Mutating a minibinder against ribose-5-phosphate isomerase B

The binder covered a mostly helical surface of ribose-5-phosphate isomerase B from Pseudomonadota, together with neighbouring loops. It was a 64-residue minibinder that approached the target mainly through its first two helices.

Target sequence: MLSIAIGCDDAAIEMKNQIVIFLQSKNITVVDYSCDQHQEPTMYPDIAIQVALAIKAGKHERGILICGTGIGMSISANKVFGVRAAQCHDTFSAQRARKSNNAQIICLGARVIGPELAKTLIEAWLDAEFDGGGSTEKVERIRYYEQSLHD

Starting binder: SPVSFDMLVEIAVEALGLGGEPFARRALRPILEADDIQNGRHRSSDELDALIDEVLRRARELRQ

Computed backbone of the complex, before any changes:
């Protein structure tokens, strides 16, 4: 299994650290792009884009991004061509983000959920794989619009 | 498998458009460090900087 990318802003450092420990307890290698890994103040959009670019480069299959709500991380990561990020705060959404939308990044809000729910969502998302079938055409349509709007 | 030079250039072109050269350098370095770990490679900071310089030179050419 490739390492998992994780990144957070200053609102989520404690939750990020708990998730890192959780993933490591499962023998998953984690690479941390969070604000506290930088020598200078770093805003969440920069963190989200760096994680998304690393995924695009094939260095991670999956990423976890955490801010106060998860919304800004999702918006920012989705600016990278070929990367799909989903904000999820329930188990069904976390599963379908992967199964239906082939999301490479799950986005969480440290002000919205606690660490136990976050771990549950991450497990559900990590256990899920893209179903293909009818969902393939829809994901490909997203890619088509990405290409068209950037050309 | 190792990240190709062409992939690094593609990443750099996108990163330059998003945040300019300082951002692109910050985005490329962790990618190369992760690639080194995955492939058992040990490049010094200076070696990584030299590769990043070459990648950015090519990416800037493509953006012109």
């Amino acid at each position: 299994m490739l390492s998992i990318a994780i990144g957070c802003d200053d609102a989520a450092i404690e939750m990020k650290n708990q998730i890192v420990i959780f993933l490591q307890s499962k023998n998953i290698t984690v690479v941390d792009y969070s604000c506290d890994q930088h020598q200078e103040p770093t805003m969440y959009p920069d963190i989200a884009i760096q994680v998304a670019l690393a995924i695009k480069a094939g260095k991670h299959e999956r990423g976890i991004l955490i801010c106060g709500t998860g919304i800004g991380m999702s918006i920012s990561a989705n600016k990278v061509f070929g990367v799909r990020a989903a904000q999820c705060h329930d188990t069904f959404s976390a599963q379908r983000a992967r199964k239906s939308n082939n999301a490479q990044i799950i986005c969480l809000g440290a002000r919205v959920i606690g660490p136990e729910l976050a771990k549950t969502l991450i497990e559900a998302w990590l256990d899920a794989e893209f179903d293909g079938g009818g969902s393939t055409e829809k994901v490909e349509r997203i890619r088509y619009y990405e290409q068209s709007l950037h050309d | 498998s190792p990240v190709s030079f062409d992939m690094l250039v593609e990443i750099a072109v996108e990163a330059l458009g998003l945040g300019g050269e300082p951002f692109a350098r910050r985005a490329l370095r962790p990618i190369l460090e992760a690639d080194d770990i995955q492939n058992g490679r040990h490049r010094s900071s200076d070696e990584l900087d030299a590769l990043i310089d070459e990648v950015l030179r090519r990416a800037r050419e493509l953006r012109q």

All structures and binding outcomes here were computational predictions, and none was measured in an assay. Each step mutated the best design so far, called the template, and was compared with it. Mutated positions always refer to the binder.

1. Relative to the starting template, P to R at position 2, E to K at 10, R to D at 26 and Q to F at 38 together made the predicted interaction far weaker. No reliable pose emerged. Binder E10 had formed a salt bridge with target K56, and Q38 had hydrogen-bonded to target K59. Charge reversal and lost hydrogen bonding were plausible causes, but could not be separated.

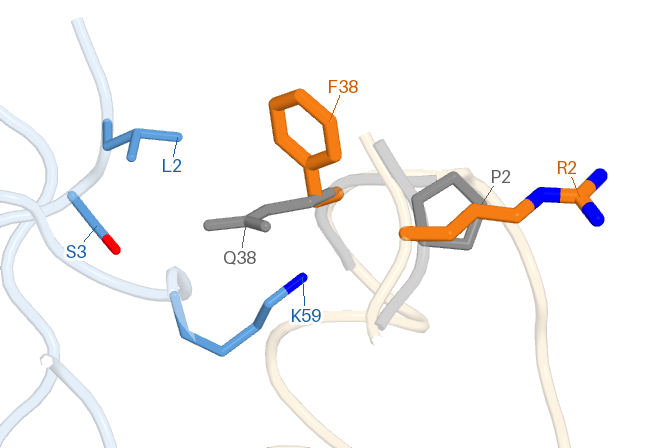
Q to F at position 38 and P to R at 2, overlaid on the earlier pose near target L2, S3 and K59, with old side chains gray, new ones orange and target residues blue. In every panel, a dashed line is a polar contact in that particular model; the description keeps to bonds found in a majority of the models.

2. Under E to I at position 14, predicted affinity moved downward. The helix 1 glutamate had touched target L53 and V80, paired with K56 and hydrogen-bonded to the F81 backbone. Isoleucine only packed against L53 and K56, suggesting that a purely nonpolar side chain suited this spot poorly.

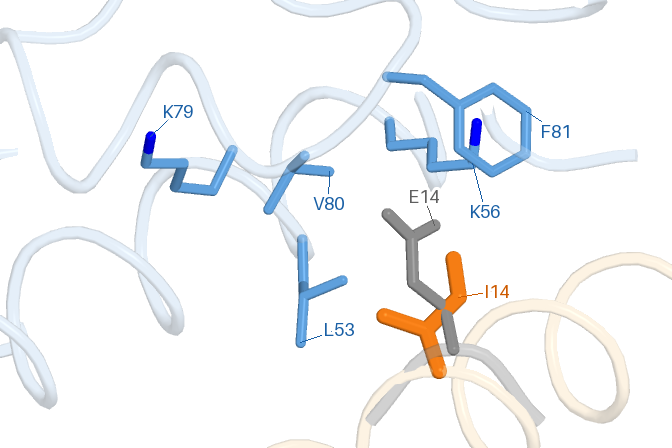
E to I at position 14, beside target L53, K56, V80 and F81.

3. The next step combined M to I at position 7, I to V at 11, E to Q at 14 and I to V at 37, and predicted binding held. Positions 7 and 11 kept their partners, while 37 made no steady target contact. Glutamine gave up the salt bridge to target K56 but preserved the hydrogen bond to the F81 backbone. The template was retained.

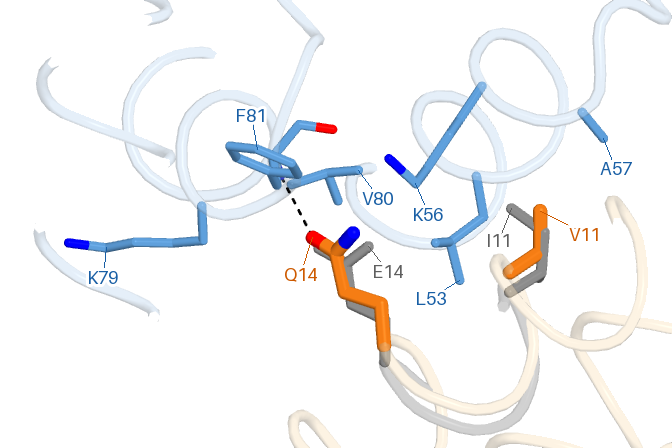
E to Q at position 14 and I to V at 11, near target L53, K56, A57 and F81.

4. Modeling suggested that, upon F to Y at position 23, the binder lost much of its affinity. This helix 2 ring had rested against target D46, I49 and Q50, but the variant could not be placed reliably. The added hydroxyl may have lacked room or a hydrogen-bonding partner.

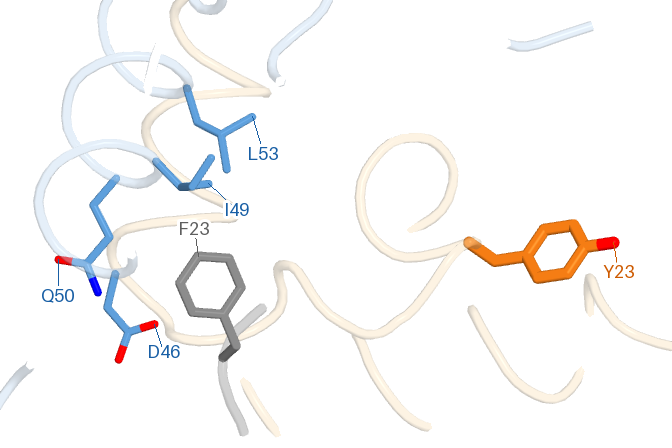
F to Y at position 23, overlaid on the earlier pose near target D46, I49, Q50 and L53.

5. Relative to the template, L to F at position 18 made the predicted interaction far stronger. In helix 1, leucine had reached only target I49, whereas phenylalanine also reached K79 and V80. The larger ring probably buried more nonpolar surface, including the hydrocarbon part of the lysine. This variant became the template.

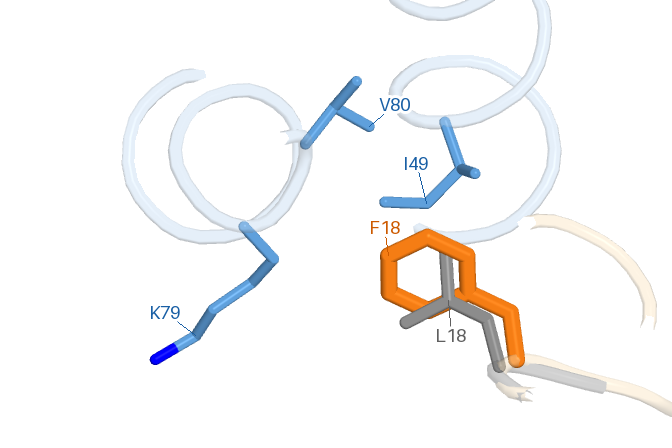
L to F at position 18, beside target I49, K79 and V80.

6. Under E to Q at position 14, modelled affinity fell sharply. The glutamate's contacts dwindled to a hydrogen bond with target K56, while binder M7 lost target A57 and binder I11 lost K56. Helix 1 appeared less well seated. Since step 3 had tolerated glutamine, its effect seemed to depend on the surrounding sequence.

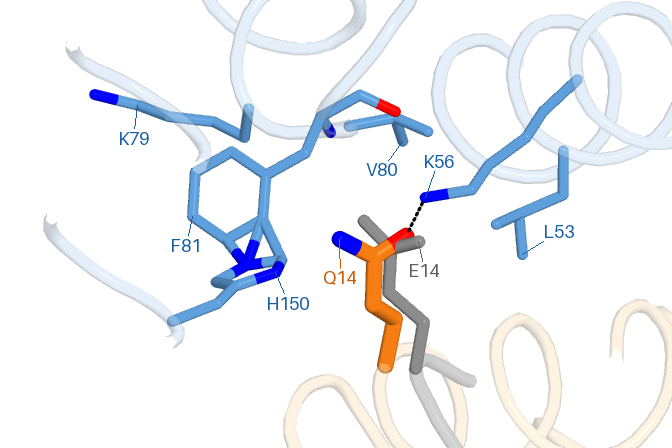
E to Q at position 14, near target L53, K56, V80 and F81.

7. With Q to R at position 38, predicted binding worsened greatly, and the pose became uncertain. The helix 2 glutamine had hydrogen-bonded to both the backbone and side chain of target K59. Arginine cannot accept a hydrogen bond through its side chain, and its positive charge may have repelled the lysine.

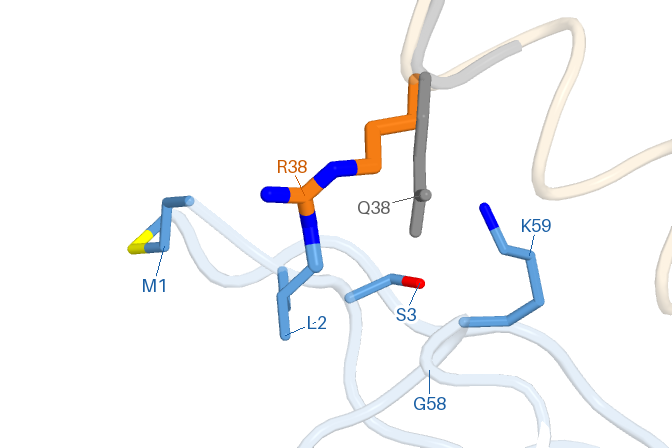
Q to R at position 38, near target S3, G58 and K59.

8. Modeling suggested that, upon M to Y at position 7, the binder roughly retained its affinity. Methionine in helix 1 had touched target A57. Tyrosine kept that contact, packed against K56 and hydrogen-bonded to its backbone. These additions brought no evident benefit, and methionine stayed.

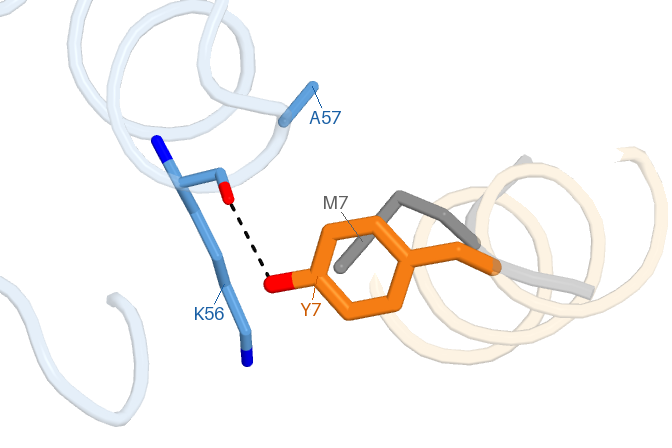
M to Y at position 7, beside target K56 and A57.

9. Relative to the template, M to D at position 7 made the predicted interaction far weaker, leaving no dependable pose. A short, charged side chain was probably a poor cover for the methyl group of target A57.

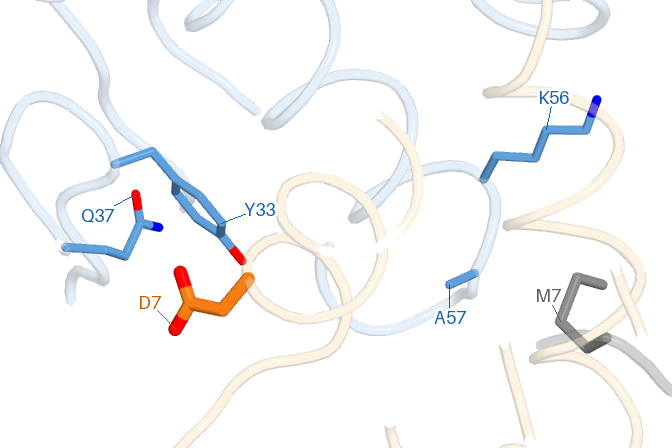
M to D at position 7, overlaid on the earlier pose near target K56 and A57.

10. Under F to Y at position 23, now alongside binder F18, computed affinity again dropped steeply. The model found no convincing pose, reinforcing the inference that the site by target D46, I49 and Q50 disfavored the hydroxyl.

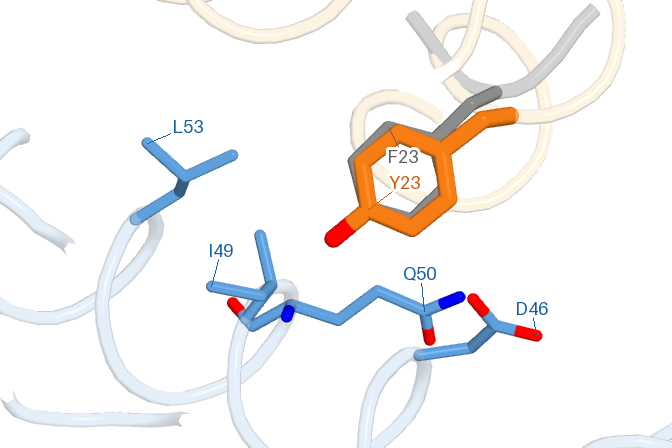
F to Y at position 23, near target D46, I49, Q50 and L53.

11. This step combined D to E at position 6, M to L at 7, E to Q at 14 and A to E at 34, and predicted binding improved. Position 6 made no steady target contact, leucine still covered target A57, and glutamine touched only F81. In helix 2, alanine had contacted just target K59; glutamate also reached H60 and hydrogen-bonded to S3. Binder A27 gained a backbone hydrogen bond to target Q50, although F23 and Q38 lost some contacts. No single mutation could be credited, and all four entered the template.

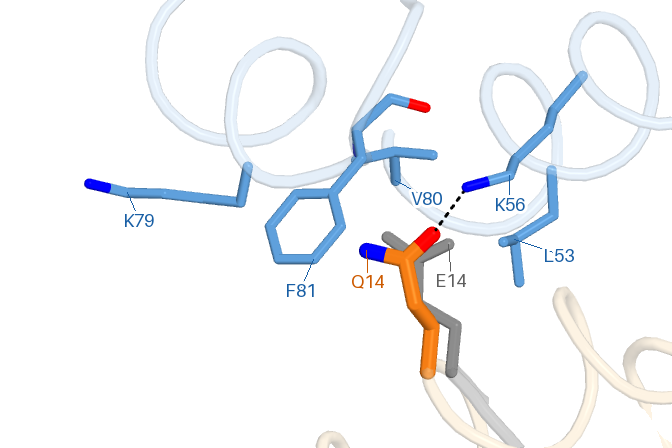
E to Q at position 14, near target K56, V80 and F81.

12. Modeling suggested that, upon I to V at position 11, the binder gained affinity. Valine met the same target residues, L53, K56 and A57. Elsewhere, binder Q14 gained contact with target K56 and binder F23 with target L53, while binder E34 left target K59. The smaller side chain may have let helix 1 settle more comfortably. Valine was carried forward.

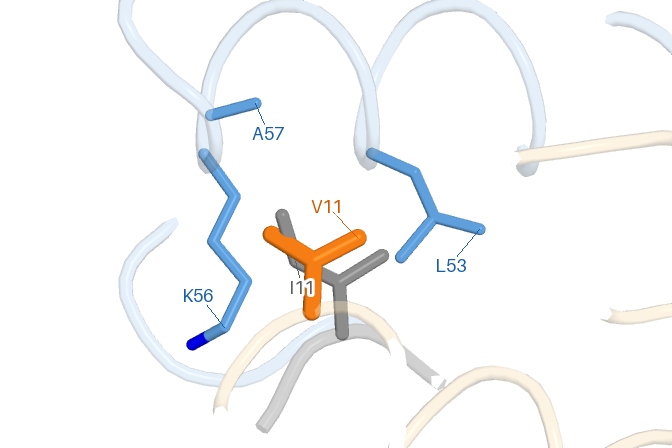
I to V at position 11, beside target L53, K56 and A57.

13. Relative to the template, V to T at position 3, A to R at 15, I to N at 31 and E to D at 34 made the predicted interaction far weaker. No trustworthy pose remained. Binder V3 had touched target A57, binder A15 had grazed L53, and binder I31 had covered L53, A54 and A57. Adding polarity over this nonpolar patch was a likely cause, though the shorter acid at 34 might also have fallen short of target S3 and H60.

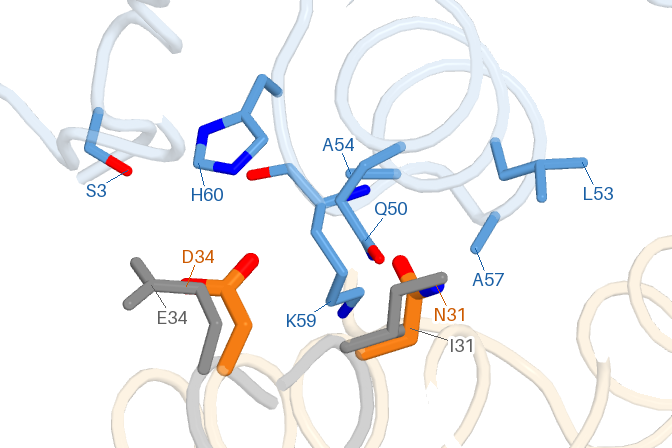
E to D at position 34 and I to N at 31, overlaid on the earlier pose near target S3, L53, A54, A57 and H60.

14. Under D to S at position 35, predicted affinity moved far downward. Serine in helix 2 still touched target K59 but could not replace the aspartate's salt bridge, suggesting that the charge pair mattered.

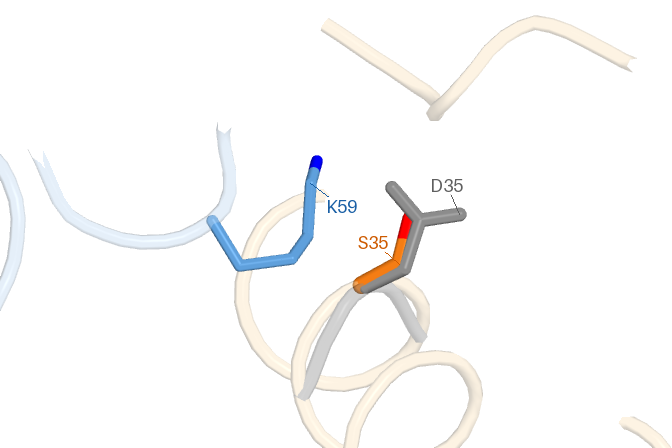
D to S at position 35, beside target K59.

15. With Q to Y at position 14, predicted binding worsened. Tyrosine kept the glutamine's contacts with target K56, V80 and F81, including the backbone hydrogen bond, and added L53. Binder F23 meanwhile exchanged target L53 for D46. The ring may have displaced its neighbours, but the contacts did not clearly explain the loss.

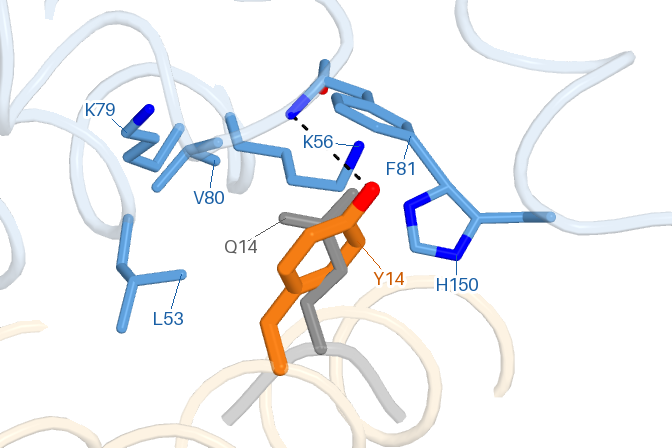
Q to Y at position 14, near target L53, K56, V80 and F81.

16. Modeling suggested that, upon L to Y at position 7, the binder lost a great deal of affinity. Leucine had packed against target A57, whereas tyrosine only brushed K56 and A57, and the hydrogen bond from binder A27 to target Q50 disappeared. The ring tolerated in step 8 apparently fitted this later template poorly.

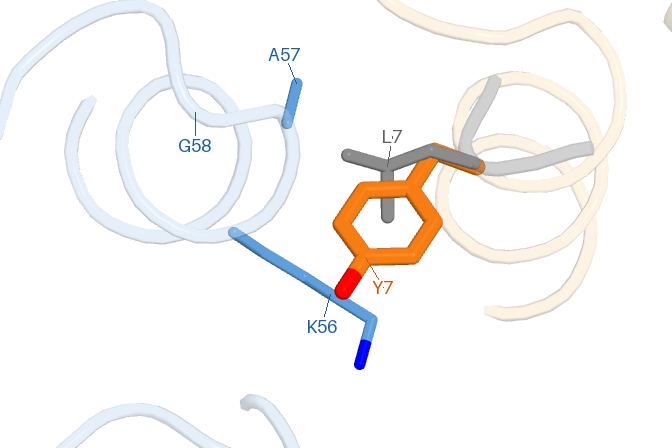
L to Y at position 7, near target K56, A57 and G58.

The best design was that of step 12, which had a confidently modelled interface and was predicted to bind far better than the start. It carried E6, L7, V11, Q14, F18 and E34.

Final binder: SPVSFELLVEVAVQALGFGGEPFARRALRPILEEDDIQNGRHRSSDELDALIDEVLRRARELRQ

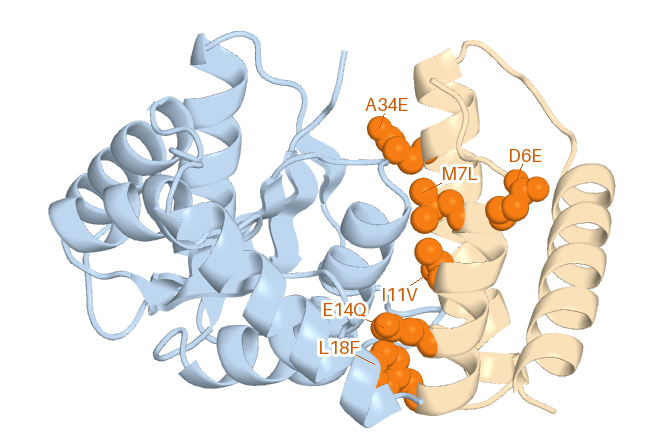
The final complex, with the target pale blue, the binder pale orange and side chains that differ from the start as orange spheres.

The predictions favored nonpolar cover for target L53, A54 and A57, supplied by binder L7, V11 and I31, with valine preferred to isoleucine at 11. They also favored phenylalanine at 18, against target I49, K79 and V80, and at 23, against I49 and L53. Around the target's K59 loop, they favored aspartate at 35 for the salt bridge and glutamine at 38 for hydrogen bonding. Glutamate at 34 reached target S3 and H60, although its contribution was never isolated. Position 14, by target K56 and F81, suited glutamate or glutamine depending on context. The substitutions the predictions disfavored were aspartate at 7, isoleucine or tyrosine at 14, tyrosine at 23, serine at 35 and arginine at 38, along with tyrosine at 7 in the final template.